Antibody Fv designs against an AMIN domain-containing protein from Bdellovibrionota

Target sequence: MRIRANGPSLAIMLVIGLTVTAEANITADKVHTVDTKKTNAYIDDGLFVGGDQAVDDVIVRGVRRAPNPGYERIVIDLEGNRNGEPLAIPRPPFYQVAVTPEEKRIVFTIWGKPKLDFDSRKVVALFKKSKIVKNIQLFPRLDEDTWIMVLELKGSTPVEVFELTNPVRIISDIRTDKVKN

Starting heavy (HC) and light (LC) chains, each numbered sequentially: VH: EVQLVESGGDLVKPGGSLKLSCAASGFTISKSWLSWVRQTPDKRLEWVATIAGEESLIYYPDTVKGRFTISRDNAKNTLYLQMSSLKSEDTAMYYCTRRRRRDRRSLGALDYWGQGTSVTVSS VL: NIMMTQSPSSLAVSAGEKVTMNCKSSQSLLAGNSGKSFLAWYQQKPGQSPKLLIYWASTRYSGVPDRFTGSGSGTDFTLTISSVQTEDLAVYYCHQTLNLFILTFGGGTKLEIK

Predicted starting complex, target first:
């Protein structure tokens, strides 16, 4: 139980409901198919694989960061594109998230010829406040059909990745309470 | 046409150093995903290093981490492997390889291999 | 790491015979909804470097004869040579291609012609 959870925020409600019973479980699996909800199944070394290889020509609308008790949440916002107009898509395009503890690095690789439509300076500024991400690298030029985003970490730590719809998002929860230097 | 030509293999004493080169033609290495893979005397293939694309993301297995350094010279279109603190178990044929990049789902297959350069680490 | 195991380690057949060799991964190599498994096969003839034979478990690389067939999905994979030719004498390796940065190979299957 957190002794300083007295504020009227949503985070206080989450602390009361989650901090005792919602422990992060670190699995031995080296390859994990991404779930469509948070399951608290973390990995500290390996891959998440998700999305749909049939989904193509998407727009990355944003990269967001939010602190939470015990983890930081990174959200990649995605949407489809038809002749310059937004289009609902059922899932992200095919993607892989590599978690490599010795490199202290998380690498997002997103296929489907994504276009980037966000202010990279604004995103970088959001990560300056991070307790776990030392540096974010946003590579604006595609490597063929892929976009790569790199999080350099202050220390290695378990990561959970899942995807949500309506709207489509790739969500990465990075533990802040299990960091190894 | 795509070619990879390794050179610099030699006989070296334990604890020694050696720098391997891989000259590339027919494609640009600065945007390519390239790896060194070695073949030990028992014919097993063992990954040694990766450098990926313009991002220059570099990875090593534990067996060589801290002893080997992958790098490239984009002006010369050449990939390098600097090896130090060499051990007898580093004895192998060293290949440079390129990952397939033709479509979004086939990254990872090694579509071109050089002829290899032989490294022997012996007293 | 994703462990790759090949069997048998060697085999010998007469020319014209059918050959089957196996590769098993410690983790599923299926990628999303595609139905594609991220597995490659290489052929290494004596005195030569490896050459790409099959990718996506079953797709022949350019110039590979029809007698080479890759099959299987998930964790269990097979390379079949329907009518072995003398030039097929080689060591055959499988390779998981799911991890884009960290490479792991099977131990190889040596094919000999009687």
């Amino acid at each position: 139980m957190r002794i300083r959870a007295n504020g009227p925020s949503l985070a206080i409600m989450l602390v009361i409901g989650l901090t005792v019973t919602a422990e992060a479980n670190i699995t031995a699996d080296k390859v994990h198919t991404v779930d469509t909800k948070k399951t608290n199944a973390y990995i500290d070394d390996g891959l998440f694989v998700g999305g749909d290889q049939a989904v193509d020509d998407v727009i990355v609308r944003g990269v967001r960061r939010a602190p939470n008790p015990g983890y930081e949440r990174i959200v990649i916002d995605l949407e489809g594109n038809r002749n310059g107009e937004p289009l609902a898509i059922p899932r992200p395009p095919f993607y892989q998230v590599a978690v490599t503890p010795e490199e202290k690095r998380i690498v997002f690789t997103i296929w489907g010829k994504p276009k980037l439509d966000f202010d990279s300076r604004k995103v970088v500024a959001l990560f300056k406040k991070s307790k776990i991400v030392k540096n974010i690298q946003l590579f604006p030029r595609l490597d063929e059909d892929t976009w790569i985003m790199v999080l350099e970490l202050k220390g290695s730590t378990p990561v959970e990745v899942f995807e949500l719809t309506n709207p489509v998002r790739i969500i990465s929860d990075i533990r802040t309470d299990k960091v190894k230097n | 046409e795509v070619q990879l030509v390794e050179s610099g293999g030699d006989l070296v004493k334990p604890g020694g150093s050696l720098k391997l080169s891989c000259a590339a033609s027919g494609f640009t290495i600065s945007k390519s995903w390239l790896s060194w893979v070695r073949q030990t005397p028992d014919k097993r293939l063992e990954w040694v290093a990766t450098i990926a694309g313009e991002e220059s993301l570099i990875y090593y297995p534990d067996t060589v981490k801290g002893r080997f350094t992958i790098s490239r010279d984009n002006a010369k279109n050449t990939l390098y492997l600097q090896m130090s603190s060499l051990k007898s178990e580093d004895t192998a044929m060293y290949y440079c390889t390129r990952r397939r990049r033709r479509d979004r789902r086939s990254l990872g297959a090694l579509d071109y291999w050089g002829q290899g350069t032989s490294v022997t680490v012996s007293s | 790491n994703i462990m790759m195991t090949q069997s048998p380690s060697s085999l010998a057949v007469s020319a014209g015979e059918k050959v089957t060799m196996n590769c098993k991964s410690s983790q599923s190599l299926l990628a999303g909804n595609s139905g594609k498994s991220f597995l490659a096969w290489y052929q290494q003839k004596p005195g030569q470097s490896p050459k790409l034979l099959i990718y996506w478990a079953s797709t022949r690389y350019s110039g590979v004869p029809d007698r080479f067939t890759g099959s299987g999905s998930g964790t269990d994979f097979t390379l079949t040579i329907s009518s072995v030719q003398t030039e097929d004498l080689a060591v055959y390796y499988c390779h998981q291609t799911l991890n884009l940065f960290i490479l792991t190979f099977g131990g190889g299957t040596k094919l000999e012609i009687k």

All structures and binding effects described here were predicted by computation, and none was measured.

Design 1. LC N33G and LC K36T, both in CDR-L1, were expected to leave affinity about the same. LC T36 hydrogen-bonded to target Q53, where the lysine had made no lasting contact, while LC position 33 stayed peripheral. HC E55 lost its packing on target F139 and I148, possibly offsetting the gain. The starting design remained the incumbent.

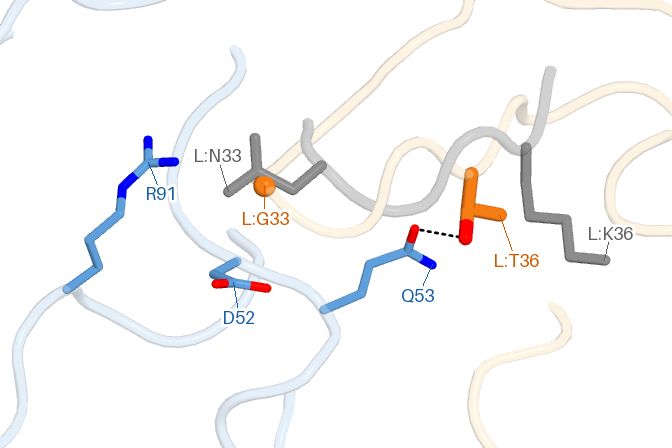
LC N33G and K36T near target D52, Q53 and R91, with old side chains gray, new ones orange and target residues blue. Each close-up shows one of several predicted models, with close polar atoms joined by dashes; the text counts only contacts that most of the models share.

Design 2. HC S106P, LC N33G and LC L100I together were expected to enhance affinity. In CDR-H3, the serine had made no steady contact, whereas proline packed against target Q53, F94 and W111. In CDR-L3, isoleucine kept leucine's contacts with target Q96 and T109 and also reached W111. LC G33 stayed marginal. Added nonpolar packing around the target's aromatic rings plausibly outweighed losses that included the salt bridge from HC R101 to target D143. This became the incumbent.

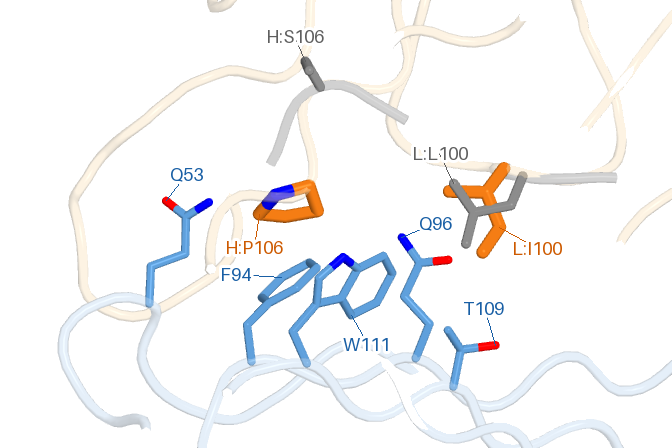
LC L100I and HC S106P with target Q53, F94, Q96, T109 and W111.

Design 3. With HC E55T and HC L57Y in CDR-H2, expected affinity fell sharply. In the incumbent, the glutamate lay against target Q137 and the leucine against target V150. Tyrosine may have been too bulky or polar for that spot, but no reliable pose emerged to test the idea. Both mutations were dropped.

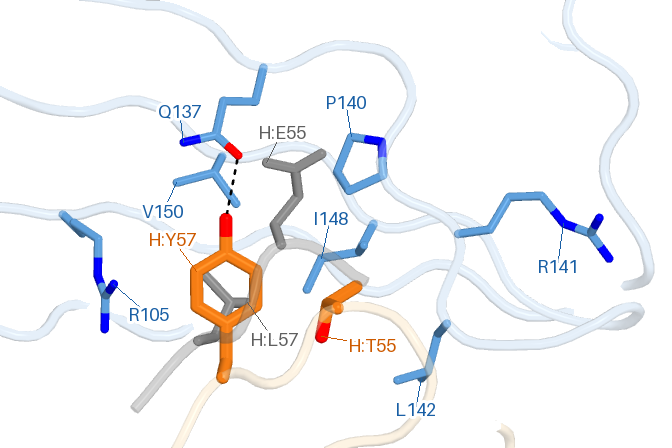
HC L57Y and E55T with target Q137, P140, I148 and V150.

Design 4. HC D103G and HC P106G were expected to reduce affinity. The aspartate had only grazed target D145, but the proline had packed on target Q53, F94 and W111, and neither glycine held a contact. Losing the proline's ring and loosening CDR-H3 were likely costs, and the incumbent stood.

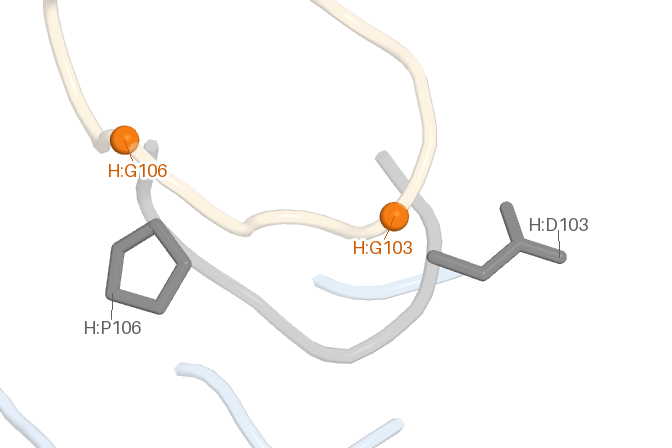
HC P106G and D103G, with the old binder laid onto the new pose and no target residue near enough to draw.

Design 5. Combining HC Y59S with LC L98T was expected to reduce affinity greatly. HC Y59 had rested on target T100, while LC L98 had packed on target V31 and V49 and made a backbone hydrogen bond to target Q96. Smaller polar side chains probably covered these surfaces poorly, though the complex could not be modelled with confidence. Neither was kept.

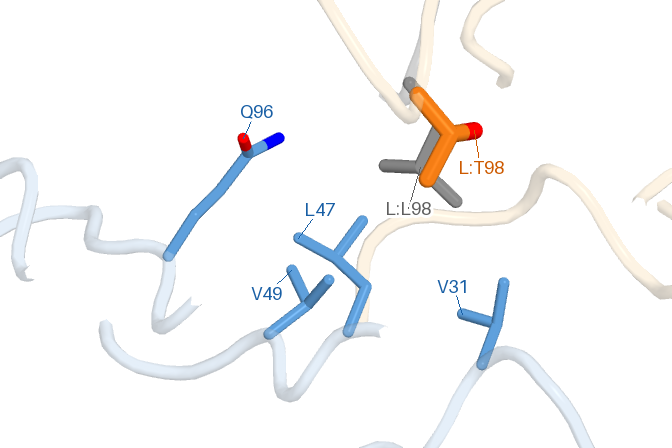
LC L98T, laid onto the earlier design's pose, with target V31, L47, V49 and Q96.

Design 6. HC L57V and HC Y59R also brought a large drop in expected affinity. The shorter valine gave up target V150 and merely brushed target R105 and V107. Arginine still packed on target T100, as tyrosine had, but the intervening HC I58 lost its backbone hydrogen bond to target R105. This stretch of CDR-H2 appeared to sit less snugly, and the incumbent stayed.

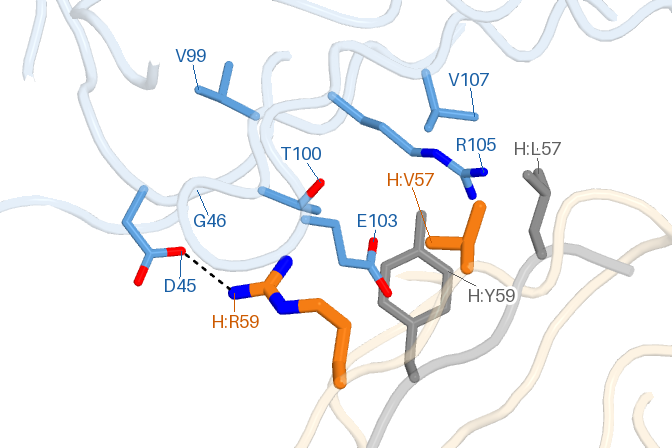
HC Y59R and L57V with target T100, E103, R105 and V107.

Design 7. HC K31H, HC P106L and LC L98H were expected to reduce affinity severely. HC K31, in CDR-H1, had only skirted target L142 and D143. The other mutations replaced the proline on target F94 and W111 and the leucine on target V31 and V49, making them likelier causes. Without a trustworthy pose, that remained an inference, and all three were discarded.

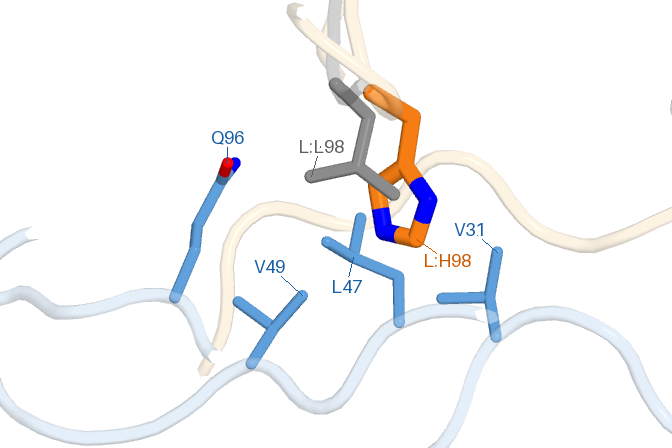
LC L98H, laid onto the earlier design's pose, with target V31, L47, V49 and Q96.

Design 8. HC E55K, LC S34P and LC K36T were expected to enhance affinity. HC position 55 moved from target Q137 to P140. LC P34 touched target Q53 less than the serine had, but LC T36 hydrogen-bonded to that glutamine, and LC G32 gained a backbone-to-backbone bond with it. Proline may have shaped CDR-L1 to suit these bonds. Since LC K36T had brought no net gain in design 1, the benefit seemed to require its new companions. All three joined the incumbent.

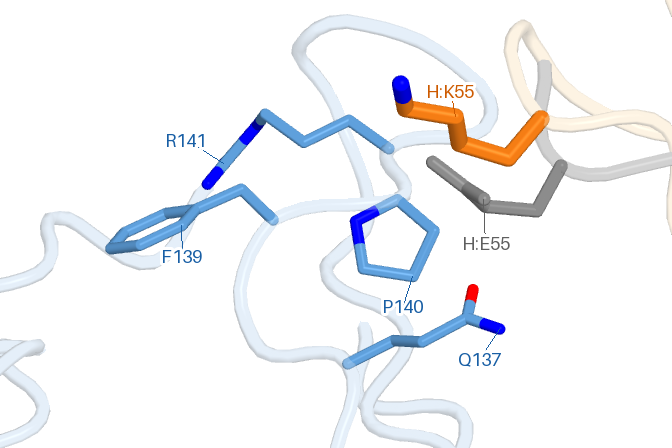
HC E55K with target Q137, F139, P140 and R141.

Design 9. Expected affinity rose with HC E54D and HC D103R. Where glutamate had hardly reached target R141, the shorter HC D54 made hydrogen bonds to its backbone. In the incumbent, HC D103 had formed a salt bridge with target K113 but sat near the like-charged target D145. Arginine instead bridged to target D56 and D57, packed on D145 and made a backbone bond with target G112. A positive charge apparently suited this mostly acidic patch despite the nearby K113, although the two mutations were not tested apart. Both were carried forward.

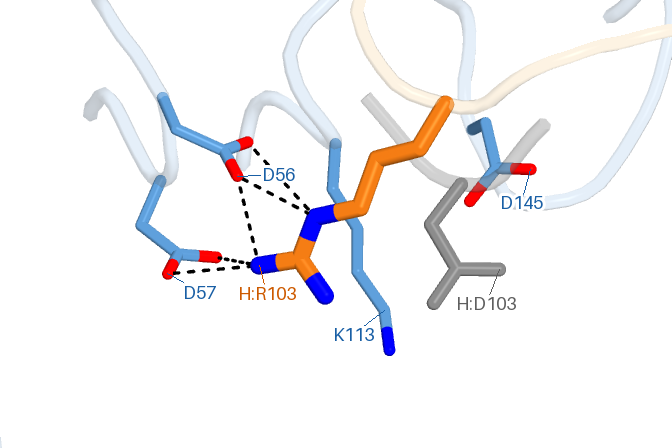
HC D103R with target D56, D57, K113 and D145.

Design 10. HC K55R and HC L57F were expected to reduce affinity. Arginine lost lysine's packing on target P140. Phenylalanine kept leucine's contacts with target I148 and V150 and added V107 and P140, yet the backbone bond from HC I58 to target R105 disappeared. The larger ring may have displaced its neighbor, and the pair was set aside.

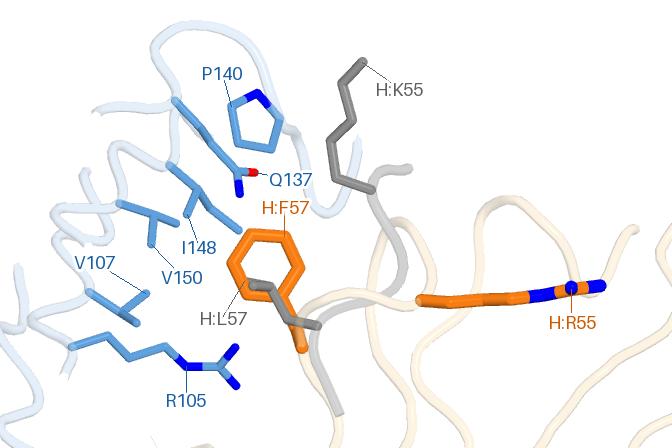
HC L57F and K55R with target R105, V107, P140, I148 and V150.

Design 11. For HC L57N, HC R103Y and LC G32S, the expected loss of affinity was large. The polar asparagine retained target I148 but lost V150. Tyrosine made no stable contact, forfeiting arginine's salt bridges to target D56 and D57, which was probably a major cost. LC position 32 touched the target only lightly before and after. The incumbent was retained.

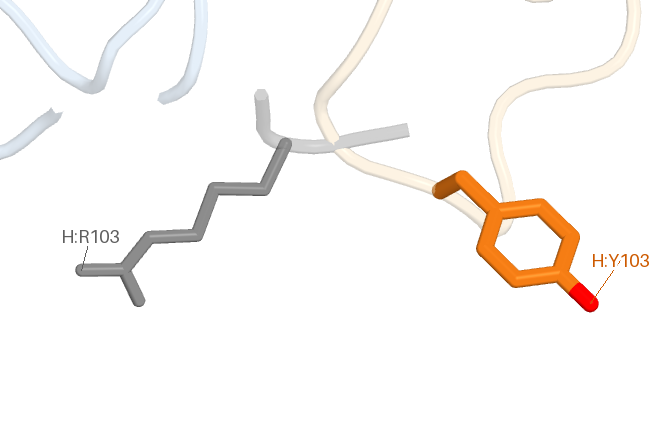
HC R103Y, with the old binder laid onto the new pose and no target residue near enough to draw.

Design 12. HC L57F, HC R102K and LC F101L were expected to reduce affinity. HC F57 traded target V150 for V107, and HC I58 again lost its bond to target R105. LC L101 kept target A98 but exchanged V107 for L47, while HC position 102 remained marginal. New polar contacts from CDR-H3, including a salt bridge between HC R104 and target D57, evidently did not compensate. None was adopted.

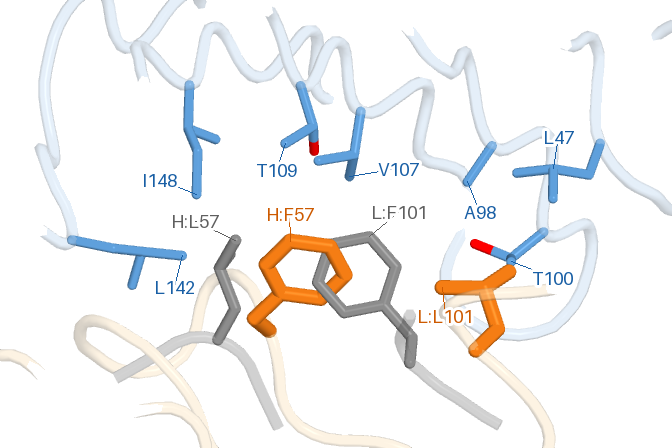
HC L57F and LC F101L with target L47, A98, V107 and I148.

Design 13. HC K55R paired with LC F38L lowered expected affinity. Arginine again failed to pack on target P140, only grazing Q137. In CDR-L1, leucine scarcely reached target F94, where phenylalanine had packed ring against ring, and LC A31 lost contact with target V49. Either mutation could have been responsible, and the incumbent held.

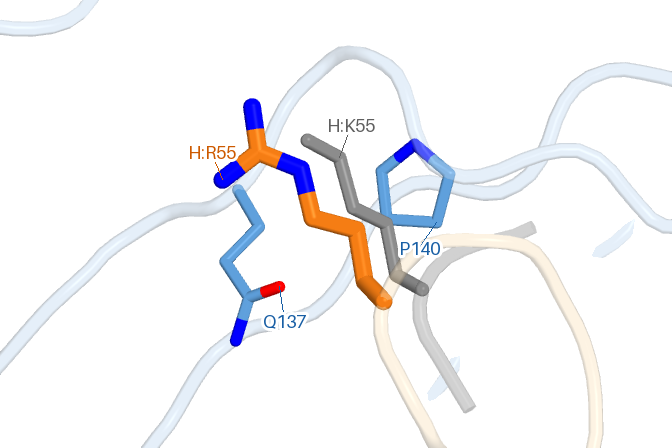
HC K55R with target Q137 and P140.

Design 14. HC K55Y, HC Y59V and LC L98R were expected to reduce affinity substantially. They replaced the residues packing on target P140, T100 and the V31/V49 pair, respectively. A charge against two valines would plausibly be costly, but no dependable pose was available to separate the effects. The mutations were not kept.

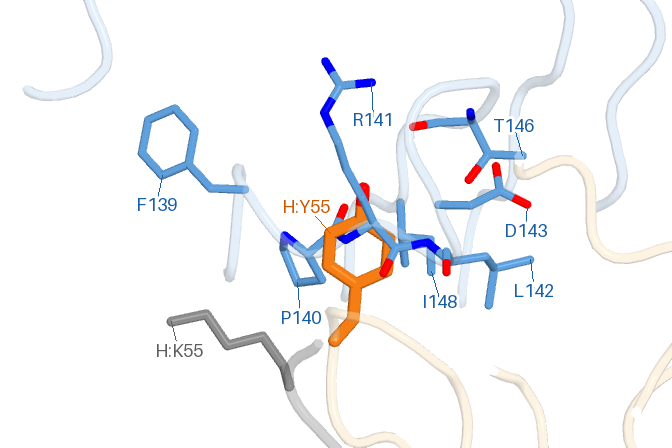
HC K55Y, laid onto the earlier design's pose, with target F139, P140, R141 and I148.

Design 9 was the best overall, with a confidently modelled interface and an expected affinity far above that of the start. It carried HC E54D, E55K, D103R and S106P, with LC N33G, S34P, K36T and L100I.

Final sequences: VH: EVQLVESGGDLVKPGGSLKLSCAASGFTISKSWLSWVRQTPDKRLEWVATIAGDKSLIYYPDTVKGRFTISRDNAKNTLYLQMSSLKSEDTAMYYCTRRRRRRRRPLGALDYWGQGTSVTVSS VL: NIMMTQSPSSLAVSAGEKVTMNCKSSQSLLAGGPGTSFLAWYQQKPGQSPKLLIYWASTRYSGVPDRFTGSGSGTDFTLTISSVQTEDLAVYYCHQTLNIFILTFGGGTKLEIK

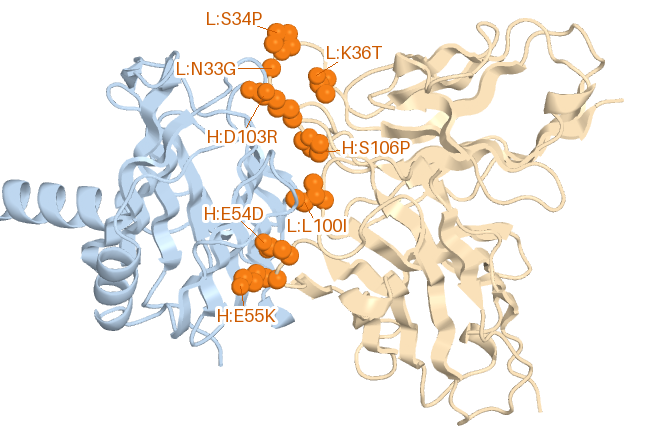
The whole final complex, with the target pale blue, the binder pale orange and side chains that differ from the start as orange spheres.

The predictions favored nonpolar cover for the target's strands and aromatic residues: HC P106 and LC I100 at target W111, LC F38 at target F94, LC L98 at target V31 and V49, LC F101 at target A98 and V107, and HC Y59 at target T100. At HC position 57, they favored leucine against target I148 and V150, alongside the backbone bond from HC I58 to target R105.

The favored polar contacts were HC R103 and R104 at the target's acidic D56/D57 loop, HC D54 at the backbone of target R141, and CDR-L1 hydrogen bonds to target Q53. Lysine was preferred at HC position 55, beside target P140.

The predictions argued against smaller, aromatic or polar residues at HC position 57, arginine at HC position 55, and replacing HC Y59, HC R103, HC P106 or LC L98. Because every design combined mutations, each of these preferences was inferred rather than isolated.